# Side-chain swaps in a nanobody against a site-specific integrase

The target was a site-specific integrase from Alphaproteobacteria, possibly a single domain of it.

Target sequence: MTEEKTTPLRERMIEDMRIRGIGDKAQKGHIRAIKDFAAFLGRSPDTATPEELRAYQLHMTNAGVTPSSFNARIIALRFFFGS

Starting nanobody, numbered sequentially along the chain: QVQLQESGGGLVQAGGSLRLSCAASGNTAIIFTMGWYRQAPGKERELVASISAVGTIDYADSVKGRFTISRDNAKNTVYLQMNSLKPEDTAVYYCAALGIGPYDDDDPDGPPERYWGQGTQVTVSS

Backbone model:
Amino acid sequence: MTEEKTTPLRERMIEDMRIRGIGDKAQKGHIRAIKDFAAFLGRSPDTATPEELRAYQLHMTNAGVTPSSFNARIIALRFFFGS
Amino acid sequence: QVQLQESGGGLVQAGGSLRLSCAASGNTAIIFTMGWYRQAPGKERELVASISAVGTIDYADSVKGRFTISRDNAKNTVYLQMNSLKPEDTAVYYCAALGIGPYDDDDPDGPPERYWGQGTQVTVSS
């Protein structure tokens, strides 16, 4: 019996957002931010090291992400990793 | 905008080797991951190998031990060294990149952009 790690993590994140009353647009943004970070890593986001998270922040800056987009993505990452 | 240019495909005997190259140009700072997909006639396009921005590598089971992906970040180029080639490796090989999508103040987290090269034919004769 095998299950992929990212499926339970994503569903838990969606459930937590519903519990907190986060609207559909914000949920979509959070999901996209986590998917982008996972693509940057090439691994499940729960395997990230602090240095990889720092490297991702630098990558976003170098890619020309606006301050508002940067902050939104950081909020999503804090939501995913927080608690 | 990111453009991908593949090279290195061709005809080779079974057991032979080829090295594919893919150079990215344009706004390459947005790229997270680069890799190779392939599509044989009548088959779905499948992942062959990928390498993330942090160097995480993934291979399809069918090519492990025979193919090696590498990346030269200074040149924005990814390579696929294909050894011990088999007739079943015959396909069009596509370079792919995944990056940050367009920014929009109304939708600041737009979907990731996937970019494709034109494809290069690899034919392995028995």

All structures and binding effects described here came from prediction, and none from experiment.

## Leucine in place of Ala53, alanine in place of Val54, glutamate in place of Asp109

The predicted outcome of these swaps was a large loss of binding. In the baseline, CDR2 residues Ala53 and Val54 had rested on target Phe40, while Asp109 in CDR3 only grazed target Arg32. The mutant had no reliable pose, so the responsible swap could not be identified.

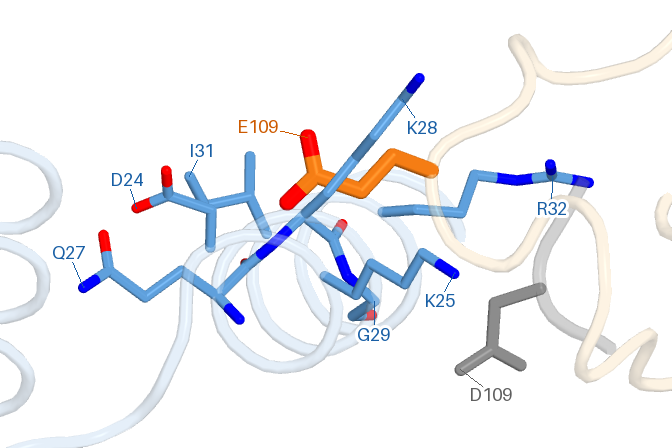
Glutamate in place of Asp109 near target Lys28 and Arg32, overlaid on the earlier pose, with the old side chain gray, the new orange and the target blue. The close-ups each come from a single predicted structure, whose polar contacts are dashed; the description keeps to bonds found in a majority of the models.

## Tryptophan in place of Asp109

The computed call on this swap was worse. Asp109 had scarcely reached target Arg32, and the mutant could not be placed with confidence. Losing a negative charge near arginine may have mattered, as may the added bulk.

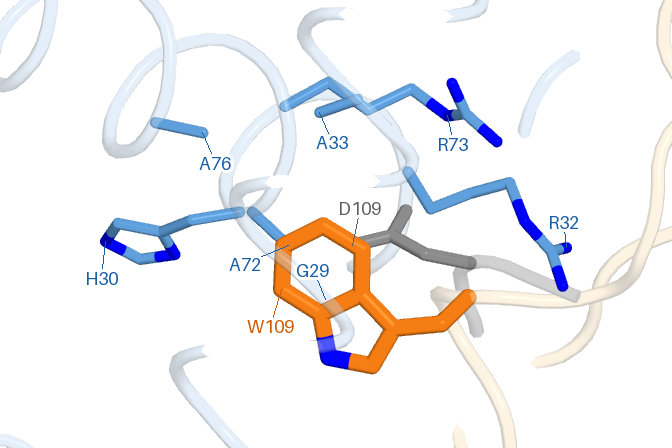
Tryptophan in place of Asp109, with target Arg32 and Arg73.

## Valine in place of Pro108

Modelled with the target, this mutant seemed no different as a binder and was not kept. Pro108 in CDR3 had no consistent partner, and valine merely brushed target Lys28, Gly29 and Arg32.

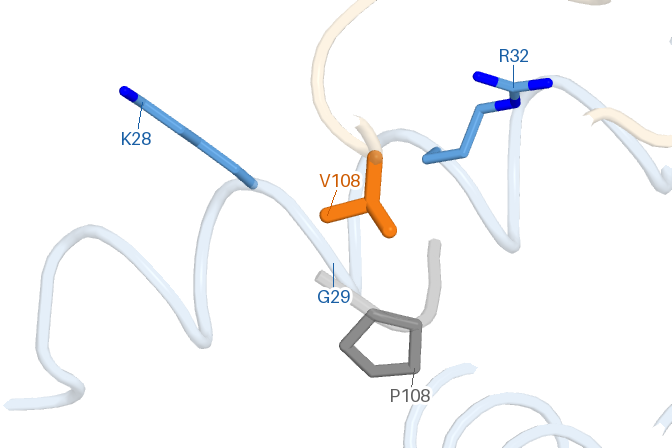
Valine in place of Pro108 by target Lys28, Gly29 and Arg32, with the old binder overlaid on the new pose.

## Tryptophan in place of Val54

By the model's reckoning, this mutant bound far more weakly than the baseline. Valine had nestled against target Phe40 and Leu41, whereas tryptophan gave no dependable pose. Its large ring probably did not fit this hydrophobic patch.

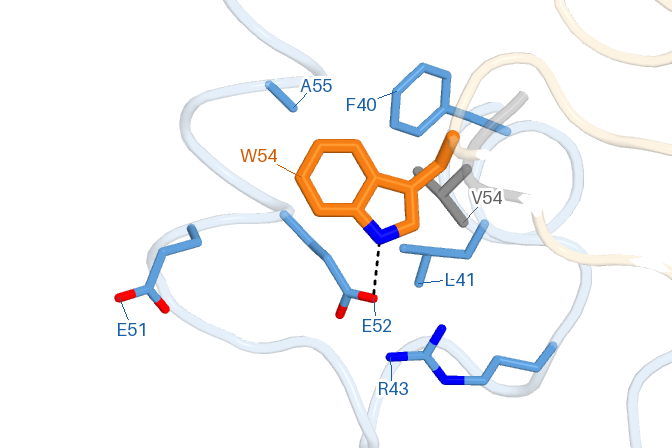
Tryptophan in place of Val54, with target Phe40, Leu41 and Glu52.

## Aspartate in place of Ser52

This CDR2 swap sharply reduced predicted affinity. Serine had hydrogen-bonded to the backbone of target Leu41, and the mutant found no convincing pose. Aspartate cannot normally donate a hydrogen bond and may have put charge against backbone carbonyls.

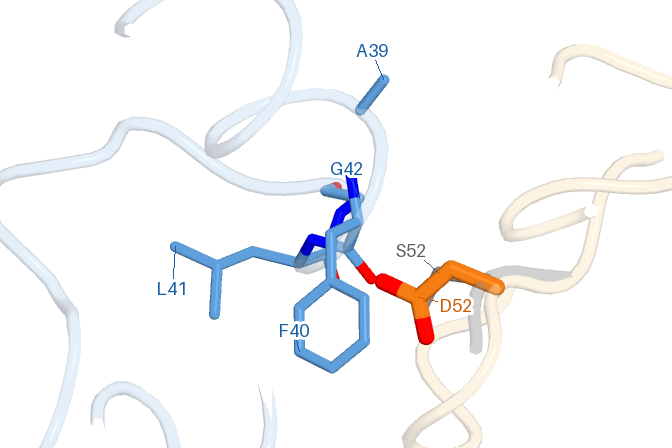
Aspartate in place of Ser52 near target Phe40 and Leu41, overlaid on the earlier pose.

## Asparagine in place of Asp58, leucine in place of Ile100, tyrosine in place of Glu113

With these swaps, affinity was expected to increase, and the mutant became the baseline. Asp58 in CDR2 and Glu113 in CDR3 had lacked steady contacts, and their replacements lightly touched target Gly42 and Arg32, respectively. CDR3 position 100 went from packing on target Val65 to skimming Asp36, Ala63, Val65 and Arg73.

The pose shifted, with binder Asp107 and Pro108 gaining backbone hydrogen bonds to target Arg32 and Lys35, respectively. No single swap could be credited.

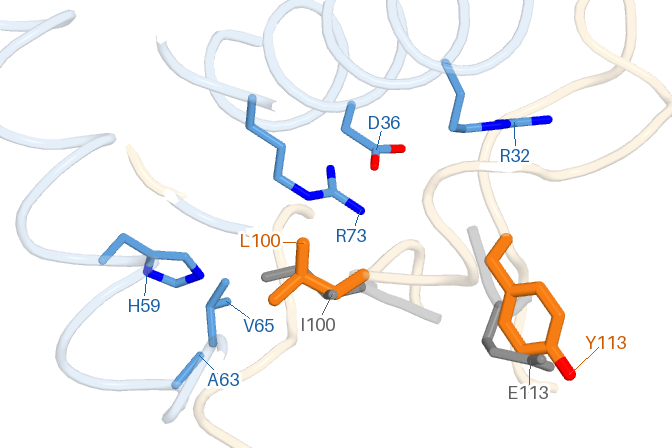
Leucine in place of Ile100 and tyrosine in place of Glu113, with target Arg32, Asp36 and Val65.

## Histidine in place of Phe32, isoleucine in place of Val54, tryptophan in place of Asp109

The predicted outcome was no real change in binding, and the baseline stood. In CDR1, histidine kept phenylalanine's contacts with target Ala39, Phe40 and His59 but lost Asp36 and Tyr56. Isoleucine retained valine's packing and reached target Glu52. Tryptophan replaced Asp109's salt bridge to target Arg10, present in this baseline, with packing on target Arg10 and Ile31. Gains and losses may have cancelled.

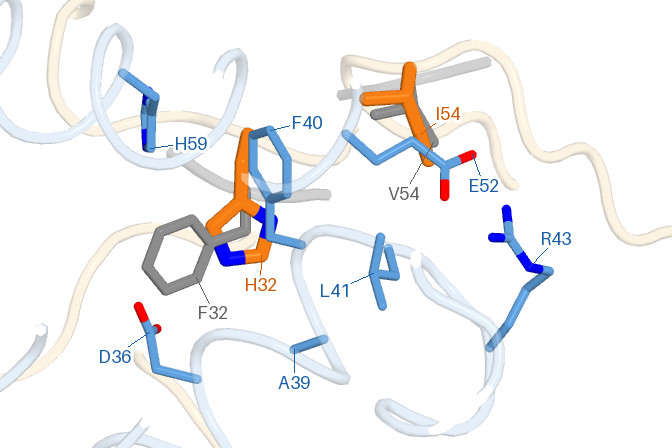
Histidine in place of Phe32 and isoleucine in place of Val54, with target Phe40, Leu41 and His59.

## Glycine in place of Pro111

The computed call was better, and this CDR3 swap joined the baseline. Proline's backbone hydrogen bond to target Arg32 gave way to glancing contacts with Arg32, Lys35 and Asp36, and binder Asp107 and Pro108 also lost hydrogen bonds. The contacts did not explain the gain, though glycine may have let the loop relax.

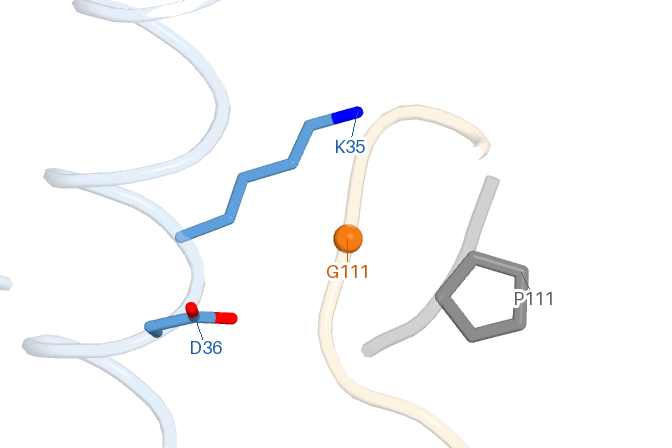
Glycine in place of Pro111 by target Lys35 and Asp36, with the old binder overlaid on the new pose.

## Glycine in place of Thr56

In the modelled complex, this CDR2 mutant seemed a weaker binder. Threonine had hydrogen-bonded to target Arg43 and the Leu41 backbone while packing on Gly42 and Arg43. Glycine only grazed Leu41 and Gly42, so the missing side chain probably accounted for the loss.

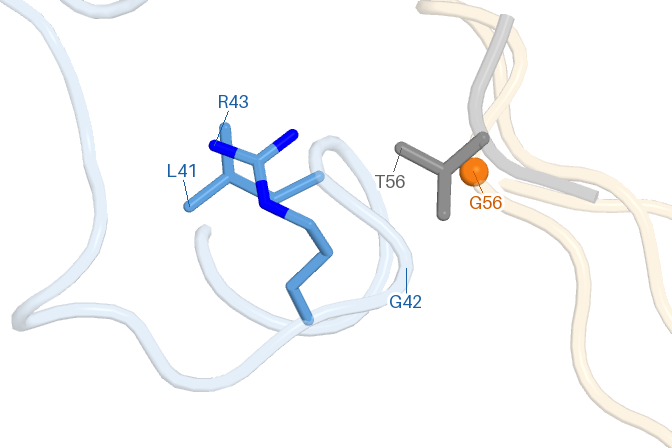
Glycine in place of Thr56, with target Leu41, Gly42 and Arg43.

## Histidine in place of Ile31, leucine in place of Val54, phenylalanine in place of Pro112

The model rated this mutant far weaker than the baseline. Ile31 in CDR1 had made a backbone hydrogen bond to target His59, Val54 had sat on target Phe40 and Leu41, and Pro112 in CDR3 on target Lys35 and Ala39. Without a trustworthy new pose, the effects could not be separated.

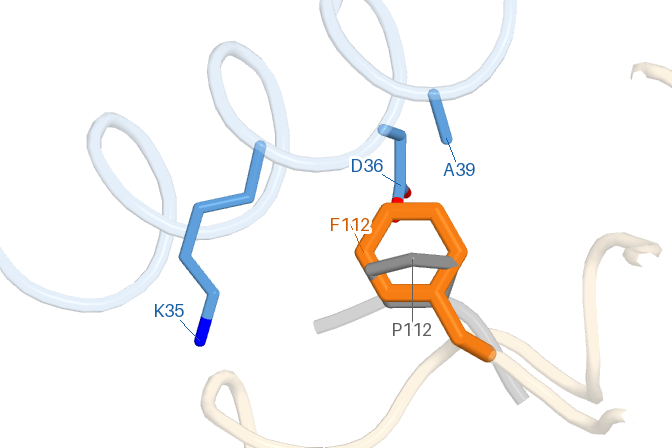
Phenylalanine in place of Pro112, with target Lys35, Asp36 and Ala39.

## Tyrosine in place of Phe32

This swap lowered predicted affinity. The ring still lay against target Asp36, Ala39, Phe40 and His59 but left Tyr56, and binder Ala29 and Ser52 lost hydrogen bonds to target His59 and Phe40, respectively. The added hydroxyl may have crowded the site.

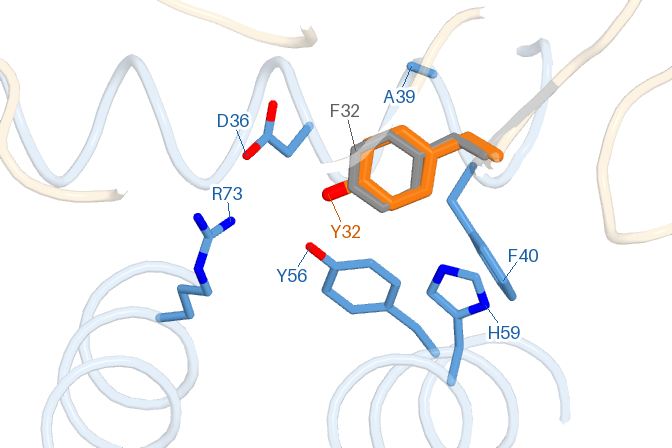
Tyrosine in place of Phe32, with target Asp36, Phe40, Tyr56 and His59.

## Leucine in place of Val54

With this swap alone, affinity was expected to fall. Leucine kept the packing on target Phe40 and Leu41 and added Glu52. However, binder Ala53 lost its backbone hydrogen bond with target Phe40, and binder Thr56 its bond to target Arg43, suggesting that the longer side chain displaced CDR2.

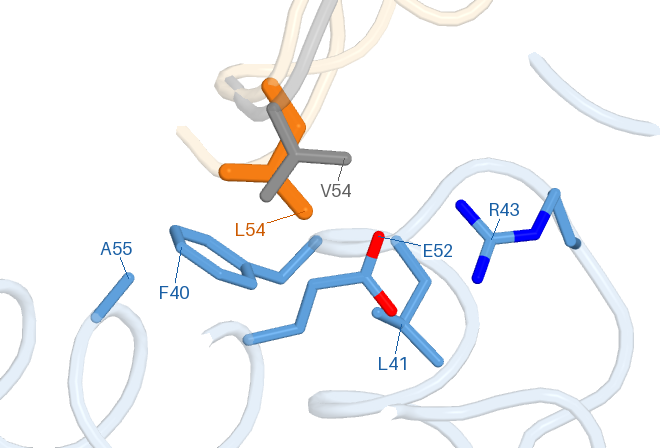
Leucine in place of Val54, with target Phe40, Leu41 and Glu52.

## Glycine in place of Ile30, histidine in place of Phe32, proline in place of Tyr103

The predicted outcome was essentially unchanged binding, and none of the swaps was kept. Glycine in CDR1 made a backbone hydrogen bond to target His59, which isoleucine had only brushed. Histidine hydrogen-bonded to target Asp36 but left Tyr56. Proline in CDR3 met target Thr66, where tyrosine had had no regular partner. The pose moved, and binder Ala29 and Ile31 lost their bonds to target His59, perhaps offsetting the gains.

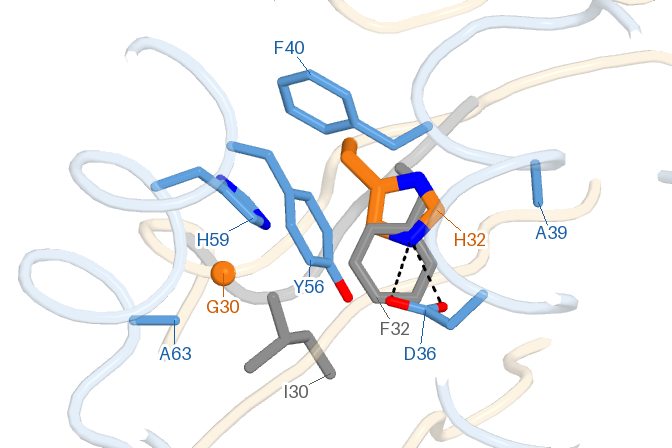
Histidine in place of Phe32 and glycine in place of Ile30, with target Asp36, His59 and Ala63.

## Threonine in place of Val54

The computed call was worse. Threonine preserved valine's packing on target Phe40 and Leu41 and added hydrogen bonds to their backbones. The two side chains are similar in shape, so the loss suggested that this patch preferred a methyl group to a hydroxyl, which is costly to strip of water.

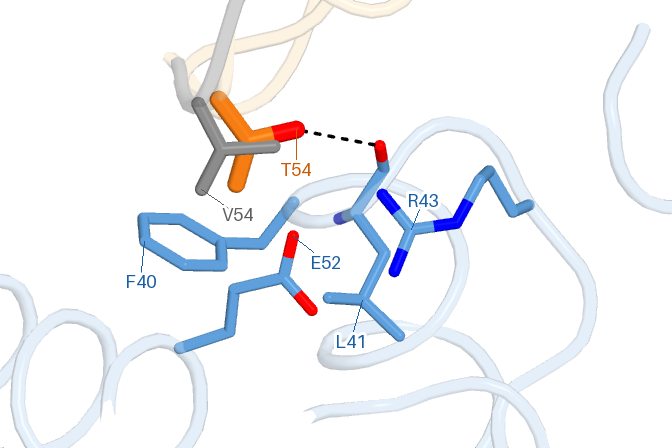
Threonine in place of Val54, with target Phe40 and Leu41.

## Alanine in place of Ser52

This mutant appeared weaker when modelled with the target. Serine's hydrogen bonds to the backbones of target Phe40 and Leu41 became faint contacts, and binder Ala53 lost its bond with target Phe40. Since aspartate had also fared poorly, the position seemed to need a small, neutral hydrogen-bond donor.

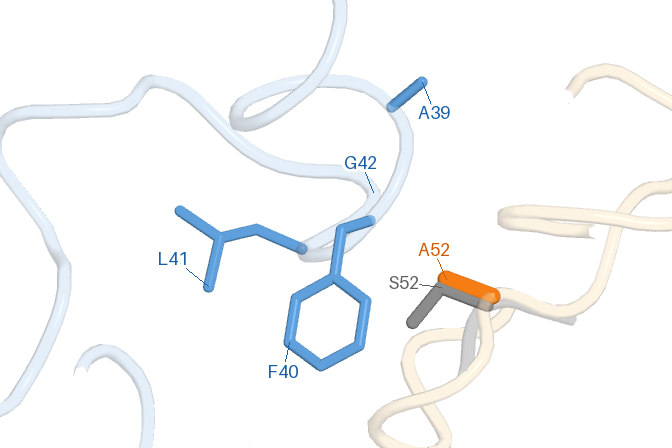
Alanine in place of Ser52, with target Ala39 through Gly42.

## Leucine in place of Pro112

By the model's estimate, this mutant bound much more weakly than the baseline. Proline had packed against target Lys35 and Ala39, while leucine hardly reached Asp36 and Ala39. Binder Ser52, Ala53 and Asn58 also lost hydrogen bonds to the target backbone, so the disturbance apparently spread to CDR2.

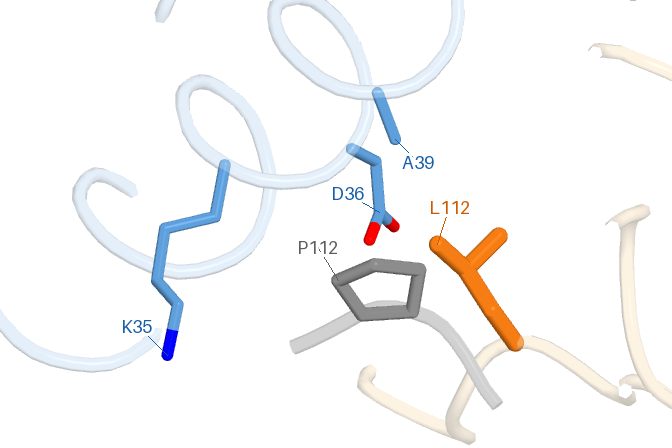
Leucine in place of Pro112, with target Lys35, Asp36 and Ala39.

## Histidine in place of Phe32

Alone, this swap was neutral for predicted affinity and was not adopted. Histidine gained a hydrogen bond to target Asp36 but gave up packing on Asp36 and Tyr56. Backbone bonding to target His59 passed from binder Ala29 and Ile31 to Ile30, in what looked like an even trade.

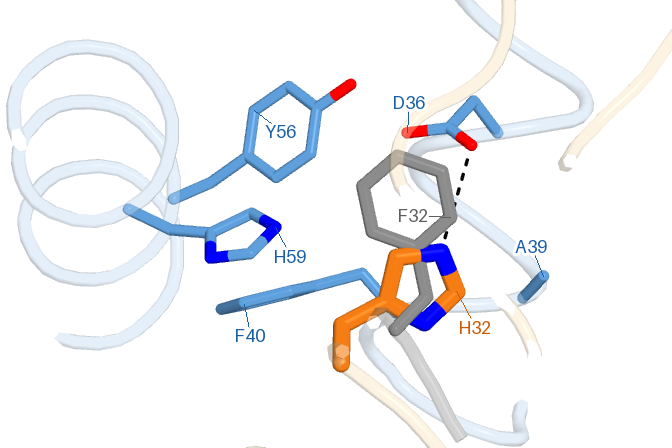
Histidine in place of Phe32, with target Asp36, Phe40 and His59.

## Asparagine in place of Pro112

With this swap, affinity was expected to drop. Proline's packing on target Lys35 and Ala39 dwindled to a light touch on Lys35. As neither a polar nor a larger hydrophobic residue had matched it, proline's compact, rigid ring probably mattered.

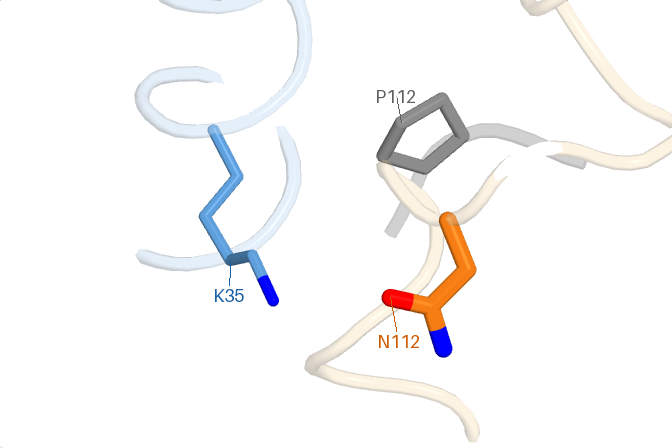
Asparagine in place of Pro112 by target Lys35, with the old binder overlaid on the new pose.

## Leucine in place of Phe32

The predicted outcome was a gain in binding, and the swap was kept. Leucine stayed on target Asp36, Ala39 and Phe40 but released Tyr56 and His59. Binder Leu100 now packed on target Asp36 and Tyr56, and binder Gly101 gained a backbone hydrogen bond to target Arg73. A smaller, nonpolar side chain may have made room for CDR3 in a way that histidine's polar ring had not.

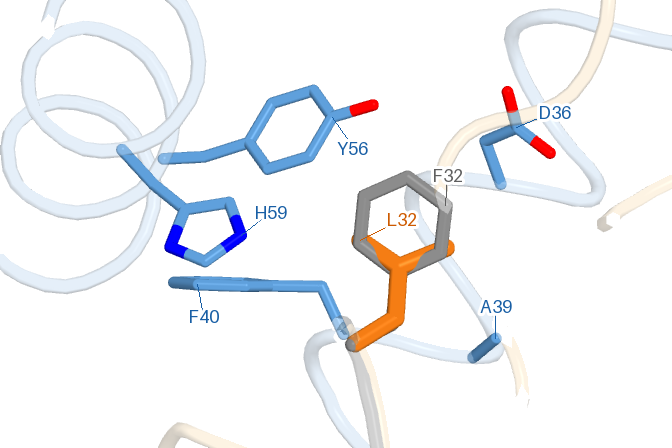
Leucine in place of Phe32, with target Asp36, Ala39, Phe40 and Tyr56.

## The final design and the target's preferences

The best design carried leucine in place of Phe32, asparagine in place of Asp58, leucine in place of Ile100, glycine in place of Pro111 and tyrosine in place of Glu113. It was predicted to bind far better than the starting nanobody, with moderate confidence in the interface.

Final sequence: QVQLQESGGGLVQAGGSLRLSCAASGNTAIILTMGWYRQAPGKERELVASISAVGTINYADSVKGRFTISRDNAKNTVYLQMNSLKPEDTAVYYCAALGLGPYDDDDPDGGPYRYWGQGTQVTVSS

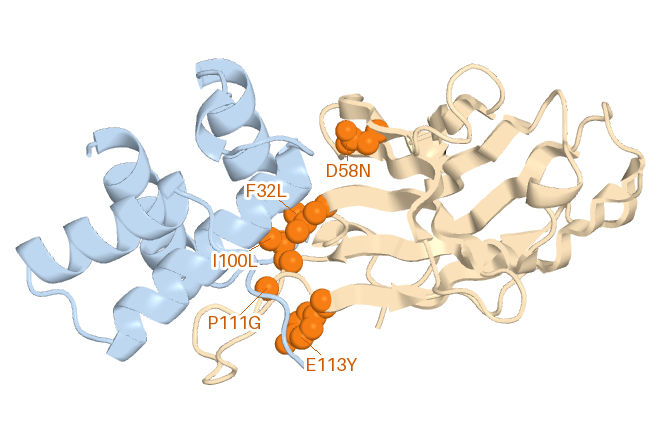
The final complex, with the target pale blue, the binder pale orange and the changed side chains as orange spheres.

The predictions favored a close CDR2 fit along target Phe40 to Arg43. That meant hydroxyls at binder positions 52 and 56 for hydrogen bonding, and a compact, nonpolar valine at 54, with Ala53 and Asn58 adding bonds to the target backbone. On the helical face, they favored leucine at binder position 32 against target Asp36, Ala39 and Phe40, with Leu100 alongside, and flexible Gly111 next to rigid Pro112. The CDR1 backbone held target His59, while the CDR3 backbone engaged target Arg32, Lys35, Asp36 and Arg73.

They disfavored tryptophan, leucine or threonine at binder position 54, removing the hydroxyl at 52 or 56, tyrosine at 32, and each tested replacement of Pro112. Extra contacts did not reliably improve predicted binding, particularly when they came at the expense of the CDR2 hydrogen bonds.